Scientist: The binder covers a mostly helical, alanine-rich surface of the Comamonadaceae cell envelope biogenesis protein TolA.

The target is MKKHLLWVALAGSLFATTGANAMTKDEYNVAKEKISADYKVAKAKCDTLKDNAKDVCEKEAKGTENVAKAQLEQNYKPSDSHAKKVAEAKAEMAYEVAKEKCDDMNGNAKDACEQQAKAQHEAAKVELKRMKG

The starting minibinder is SLSEEEERELRRLFEEDPEEFMRYFERRGGAGGALLARNFEQFKQFFDDDENEFLFRVFLNAFKALLSQ

The predicted pose of the binder on its target:
Amino acid sequence: MKKHLLWVALAGSLFATTGANAMTKDEYNVAKEKISADYKVAKAKCDTLKDNAKDVCEKEAKGTENVAKAQLEQNYKPSDSHAKKVAEAKAEMAYEVAKEKCDDMNGNAKDACEQQAKAQHEAAKVELKRMKG
Amino acid sequence: SLSEEEERELRRLFEEDPEEFMRYFERRGGAGGALLARNFEQFKQFFDDDENEFLFRVFLNAFKALLSQ
Repeated sequence: MKKHLLWVALAGSLFATTGANAMTKDEYNVAKEKISADYKVAKAKCDTLKDNAKDVCEKEAKGTENVAKAQLEQNYKPSDSHAKKVAEAKAEMAYEVAKEKCDDMNGNAKDACEQQAKAQHEAAKVELKRMKG
Repeated sequence: SLSEEEERELRRLFEEDPEEFMRYFERRGGAGGALLARNFEQFKQFFDDDENEFLFRVFLNAFKALLSQ
């Protein structure tokens, strides 16, 4: 009687812990397709904008896709390397958007804007090299 | 260029008083510091709250580079 109840409790506890932390391959493939579809929608919405606002919108859409892809790889197979690639994708997105916003400026102001965006990106790359992965 | 005491105070400001953190770099770095502070505000919006140590170190390294020019 008591031995039977003990085995039932152990089996139930064991099954509860094994289901909590894995994305299936099918869930990964669905998420991957959704990221691609979301990018196409976001990019198409940029077509309602003009000039630099459109270009910034497109950089944001592409950066968001790249971050989402890196995050999906980390969610599917967690590792230091995948976590580092998420931070890399975020830093790259921040740089590309900041650099694109400089195109609203002219002459020396544009040059200073671009140099500062580049300097901040270089500082981010130094810190990324310090990360595990 | 930055003392250890300055870096500790900057870390405290970054965590506790972000507006004063930005004003410090505007005062210390002049026009370049003001531009750095503005660009950093845009940069940090791409990161989550649990990435603040990375953000602080990126900003600090960029500011040190600015001061060494």

Colleague: Every structure and outcome here is computed rather than measured. We compare each variant with the incumbent, the best design so far.

Scientist: Take F46Y. The binder's F46, in helix 3, rests on target M93, A94 and V97. What does the edit do to affinity?

Colleague: It raises predicted affinity, so this variant becomes the incumbent. Y46 keeps target M93 and A94, trades V97 for W7, and gains a backbone hydrogen bond with K90. An aromatic ring with a polar tip may suit this spot.

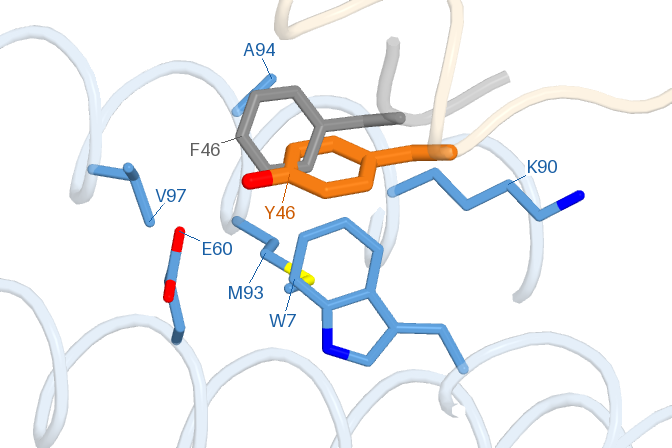
F46Y near target W7, K90, M93 and A94, with the old side chain gray, the new orange and the target blue. In every panel, a dashed line is a polar contact in that particular model; the text counts only contacts that most of the models share.

Scientist: Do L35N, D49E and N61R strengthen or weaken the complex? L35 lies against target A112, C113 and Q116, D49 has no steady contact, and N61 hydrogen-bonds to target E127.

Colleague: They weaken the modelled complex greatly. The binder sits differently, N35 loses its contacts, and R61 meets target A112, Q115 and Q116. Losing leucine's hydrophobic packing could be responsible, but no edit is isolated.

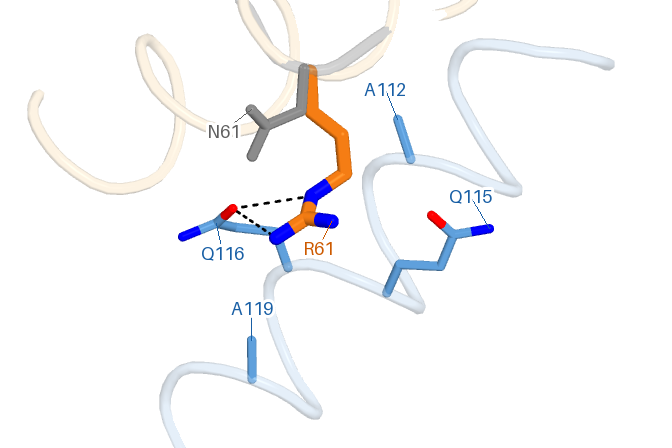
N61R near target A112, Q115 and Q116, with the old binder overlaid on the new pose.

Scientist: What do L36I, F47W and R57K do to binding? L36 touches target Q116, F47 touches K90, and R57 forms a salt bridge with E127.

Colleague: Predicted binding is much weaker. I36 keeps target Q116 and W47 adds A91, while K57 touches E127 without the salt bridge. That loss may contribute.

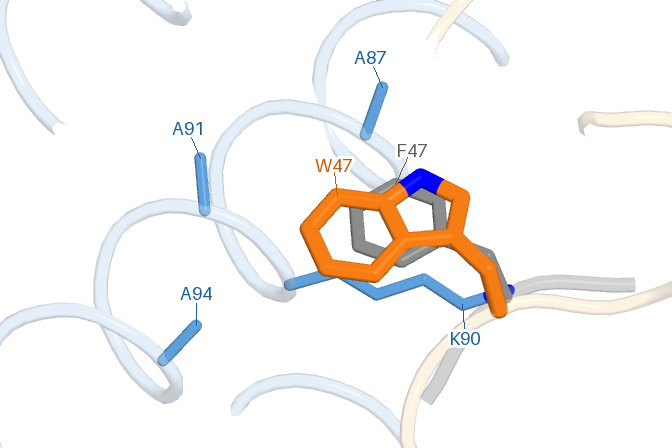
F47W near target K90 and A91.

Scientist: Do K44R, F54R and F59R sacrifice binding strength? K44 has no steady partner, F54 covers target A124, E127 and L128, and F59 meets Q120.

Colleague: Yes, a great deal of predicted strength, and no reliable placement emerges. Replacing two hydrophobic rings with charges plausibly spoils the packing.

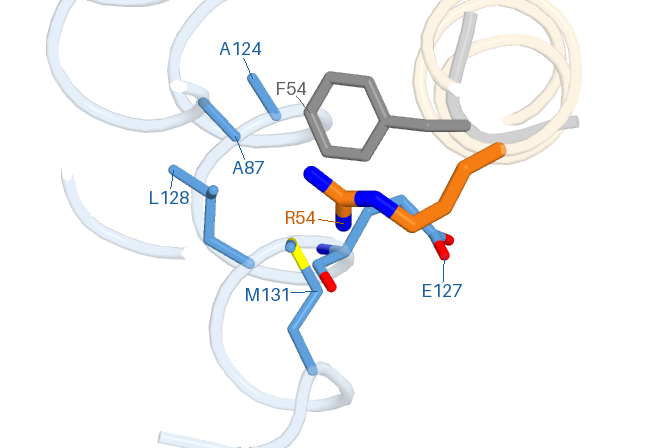
F54R overlaid on the earlier pose, near target A124, E127 and L128.

Scientist: Do D17S, D49E and N61R push affinity up or down? The loop residues D17 and D49 lack steady contacts, and N61 hydrogen-bonds to target E127.

Colleague: Up, in the prediction, and all three carry forward. R61, in helix 4, forms a salt bridge with target E127 and lies along A123 and V126, despite the like charge of R130 nearby. S17 and E49 stay uninvolved, making arginine the likeliest contributor. D49E and N61R also accompanied L35N, so suspicion for that earlier drop falls on L35N.

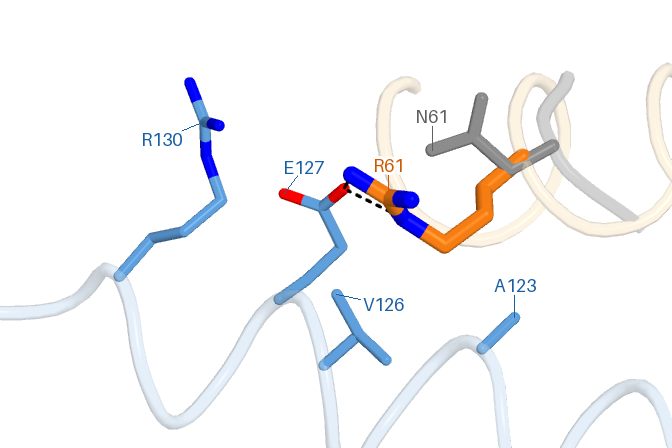
N61R near target A123, V126, E127 and R130.

Scientist: Do L13A, N52L and L55V make a better binder? None of those positions steadily touches the target.

Colleague: No, it is predicted to be about the same, and the incumbent stays. The replacements make no steady contact either, which may explain it.

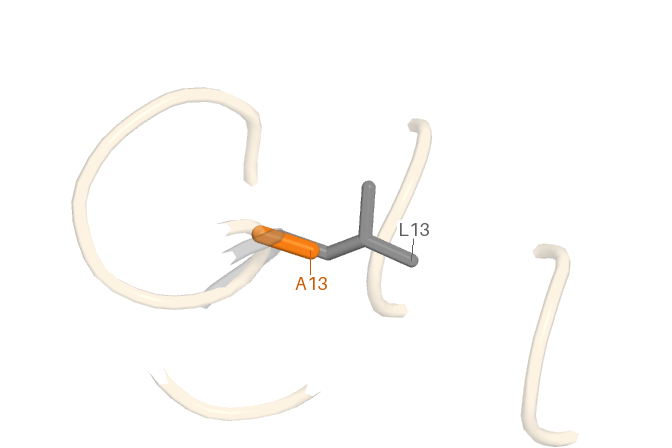
L13A, with no target residue close enough to draw.

Scientist: What happens to affinity with Q42Y, F43I and F47I? Q42 hydrogen-bonds to the backbone of target A94 and touches V97 and A98. F43 covers A91 and A94, and F47 meets K90.

Colleague: Predicted affinity falls sharply, with no dependable docking position. Flat rings may cover this alanine-rich surface better than branched isoleucines, though Q42Y could also contribute.

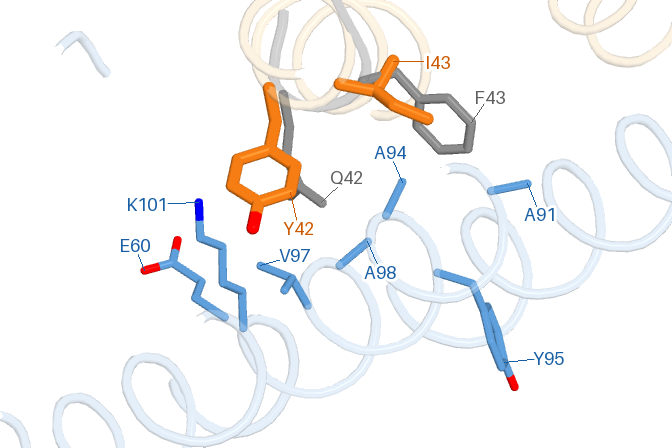
Q42Y and F43I overlaid on the earlier pose, near target A91, A94, V97 and A98.

Scientist: L66, in helix 4, only grazes target Q116. Does L66N strengthen or weaken the complex?

Colleague: It weakens the predicted complex. N66 grazes the same residue, while binder L35 and L36 lose contacts with target C113 and Q116. Perhaps leucine supports the binder's own packing, but the contacts don't settle it.

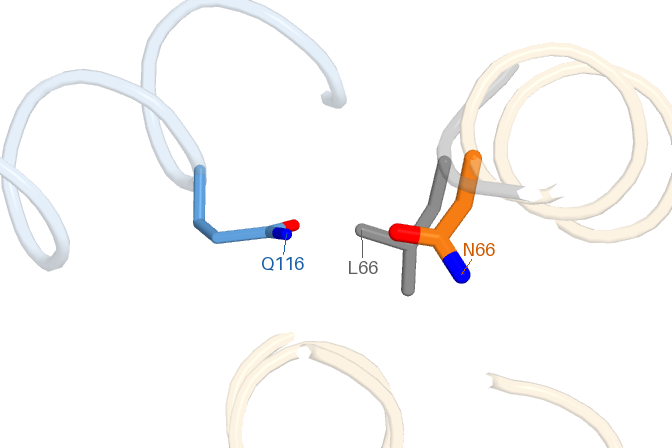
L66N beside target Q116.

Scientist: Y46 rests on target M93 and A94 and has that backbone bond with K90. What does Y46W do to binding?

Colleague: Nothing notable: predicted binding holds steady, and we keep tyrosine. W46 retains those contacts and adds target V97 and a hydrogen bond to H4, while binder Q42 loses its bond to A94. The gains and losses may cancel.

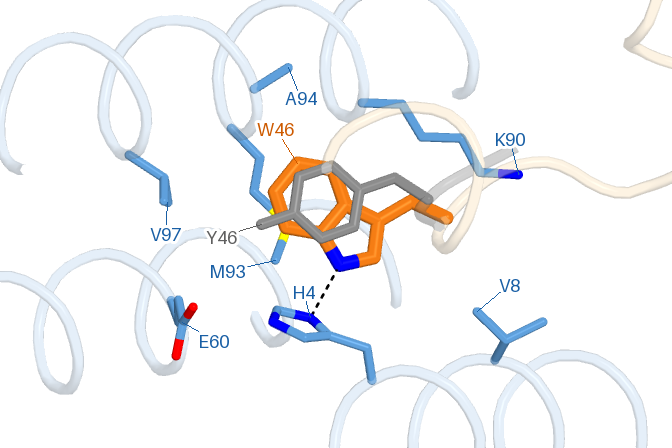
Y46W near target H4, K90, M93, A94 and V97.

Scientist: Do L36I, R61Y and L66I cost binding strength? L36 touches target Q116 and Q120, R61 pairs with E127 and meets A123 and V126, and L66 brushes Q116.

Colleague: Yes, the predicted cost is large. I36 loses target Q120, I66 still brushes Q116, and Y61 only skims A123. The missing salt bridge is a plausible cause, although L36I appears in an earlier large drop too.

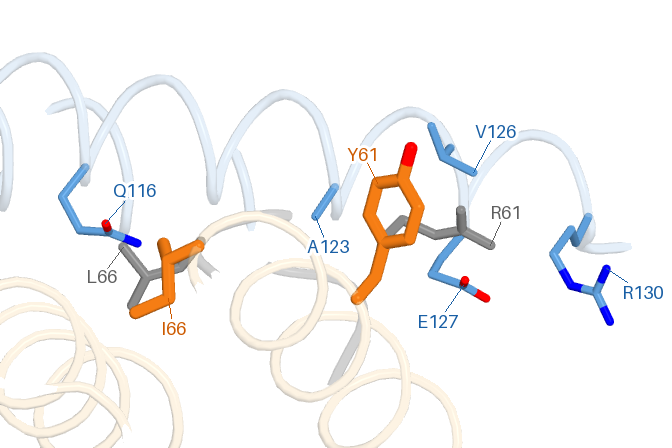
R61Y and L66I near target Q116, A123 and E127.

Scientist: Q45, in helix 3, lightly touches target H4 and L5. Does Q45M move affinity up or down?

Colleague: Down, by the prediction. M45 has no steady contact. A polar side chain may suit this edge better, but such faint contacts explain little.

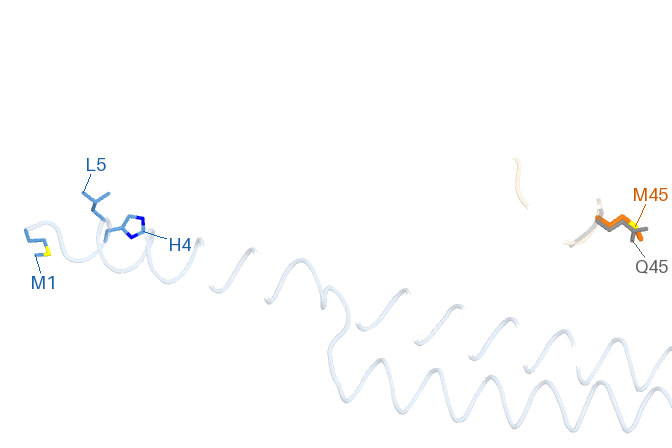
Q45M near target M1, H4 and L5.

Scientist: The loop residue D48 forms a salt bridge with target K90. Does D48L make a better binder?

Colleague: No, a far worse one in the model, with no trustworthy placement. Leucine cannot pair with lysine's charge, so that bridge probably helps anchor the loop.

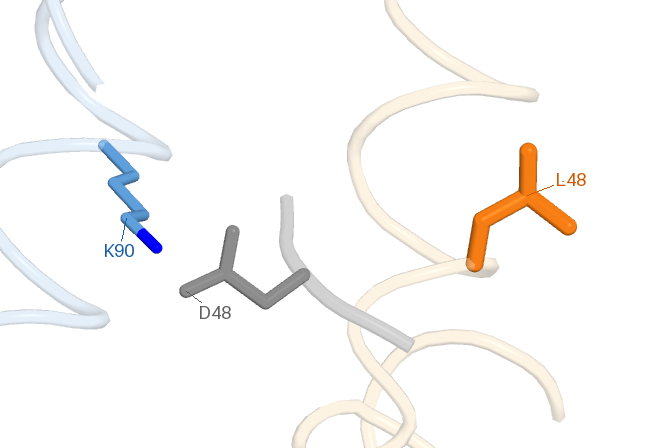
D48L overlaid on the earlier pose, beside target K90.

Scientist: R57, in helix 4, lies against target E127 and pairs with its charge, close to R130. What does R57I do to affinity?

Colleague: It reduces predicted affinity. I57 still touches target E127 but forms no salt bridge, as with K57 earlier. Arginine's charge and reach together seem to outweigh any repulsion from R130.

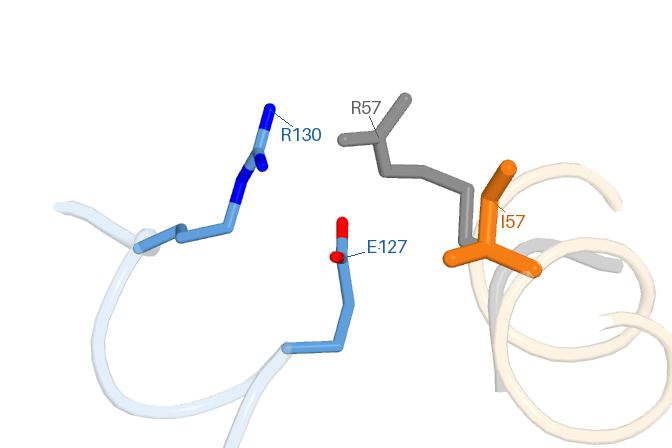
R57I near target E127 and R130.

Scientist: F47, in the loop, leans on target K90. Does F47L strengthen or weaken the complex?

Colleague: It greatly weakens the predicted complex, leaving the binder's position uncertain. Leucine may not match the ring's fit against lysine. The variants carrying isoleucine or tryptophan here also fare badly, so hydrophobicity alone seems insufficient.

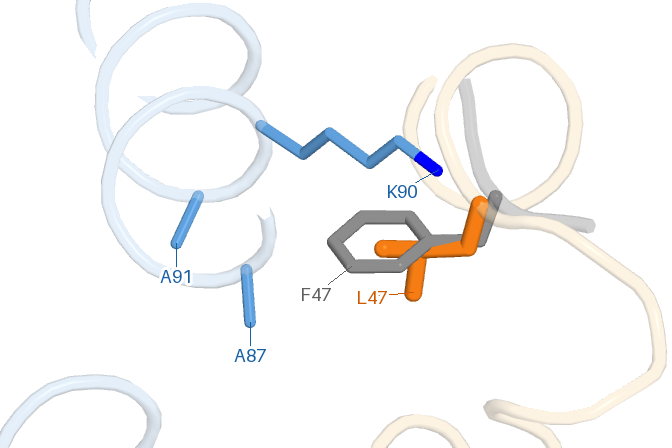
F47L near target A87, K90 and A91.

Scientist: N39, in helix 3, touches and hydrogen-bonds to target Q120. What does N39Q do to binding?

Colleague: Predicted binding is far weaker, and no convincing arrangement appears. The amide is retained, so the extra length is probably hard to accommodate.

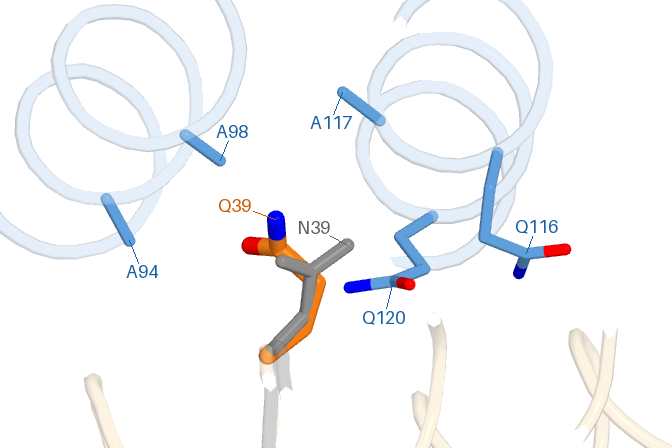
N39Q overlaid on the earlier pose, near target Q116, A117 and Q120.

Scientist: Do A34L, K44A and F59A sacrifice binding strength? A34 and K44 have no steady contacts, while F59 rests on target Q120.

Colleague: No, predicted strength improves, and this becomes the incumbent. L34 and A59 make no steady contact, and A44 grazes target W7. The binder shifts: its P18 reaches W7, and its F40 and F43 engage Q120 as N39 loses its hydrogen bond. The smaller side chains may permit this, but no single edit can take credit.

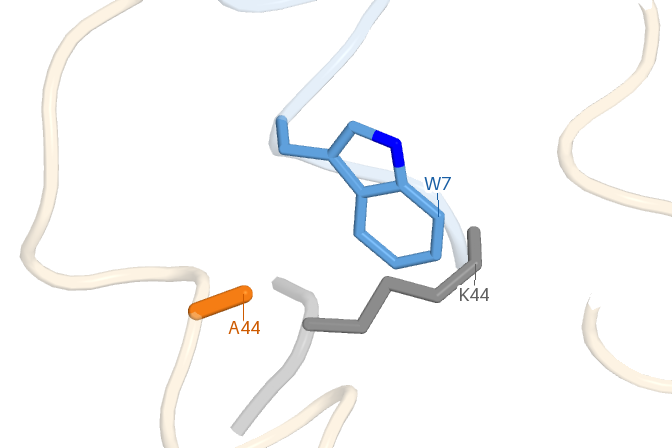
K44A beside target W7.

Scientist: Which design is best overall?

Colleague: That last variant, predicted to bind far better than the start, with a confidently modelled interface. It carries D17S, A34L, K44A, F46Y, D49E, F59A and N61R.

Its sequence is SLSEEEERELRRLFEESPEEFMRYFERRGGAGGLLLARNFEQFAQYFDEDENEFLFRVALRAFKALLSQ

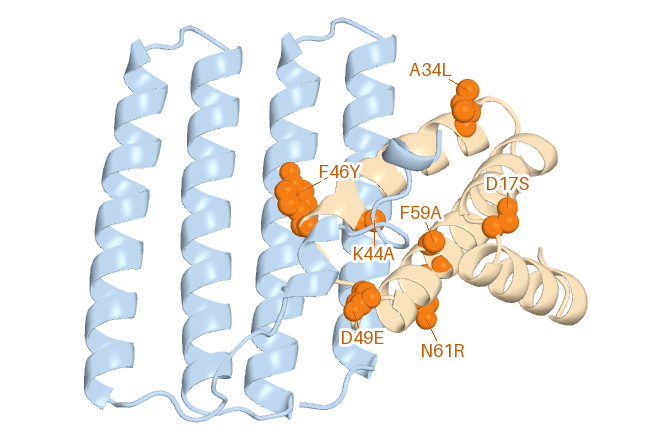
The final complex, target pale blue and binder pale orange, with side chains changed from the start as orange spheres.

Scientist: So what does this target want from a binder?

Colleague: The predictions favor hydrophobic cover flanked by complementary charges. Binder F43 and Y46, where tryptophan is tolerated, cover the target surface around A94. F47 and the acidic D48 and E51 meet target K90. Around target E127, binder F54 and V58 supply packing, with arginines favored at 57 and 61. Binder L35 covers target A112 and Q116, while F14, P18, F21, M22 and F40 gather around target W7.

The predictions argue against replacing binder F47, stripping the charge from D48 or R57, lengthening N39, or introducing Q45M or L66N. Polar residues at binder positions 35 and 54 also look unfavorable, though that evidence comes only from combined edits.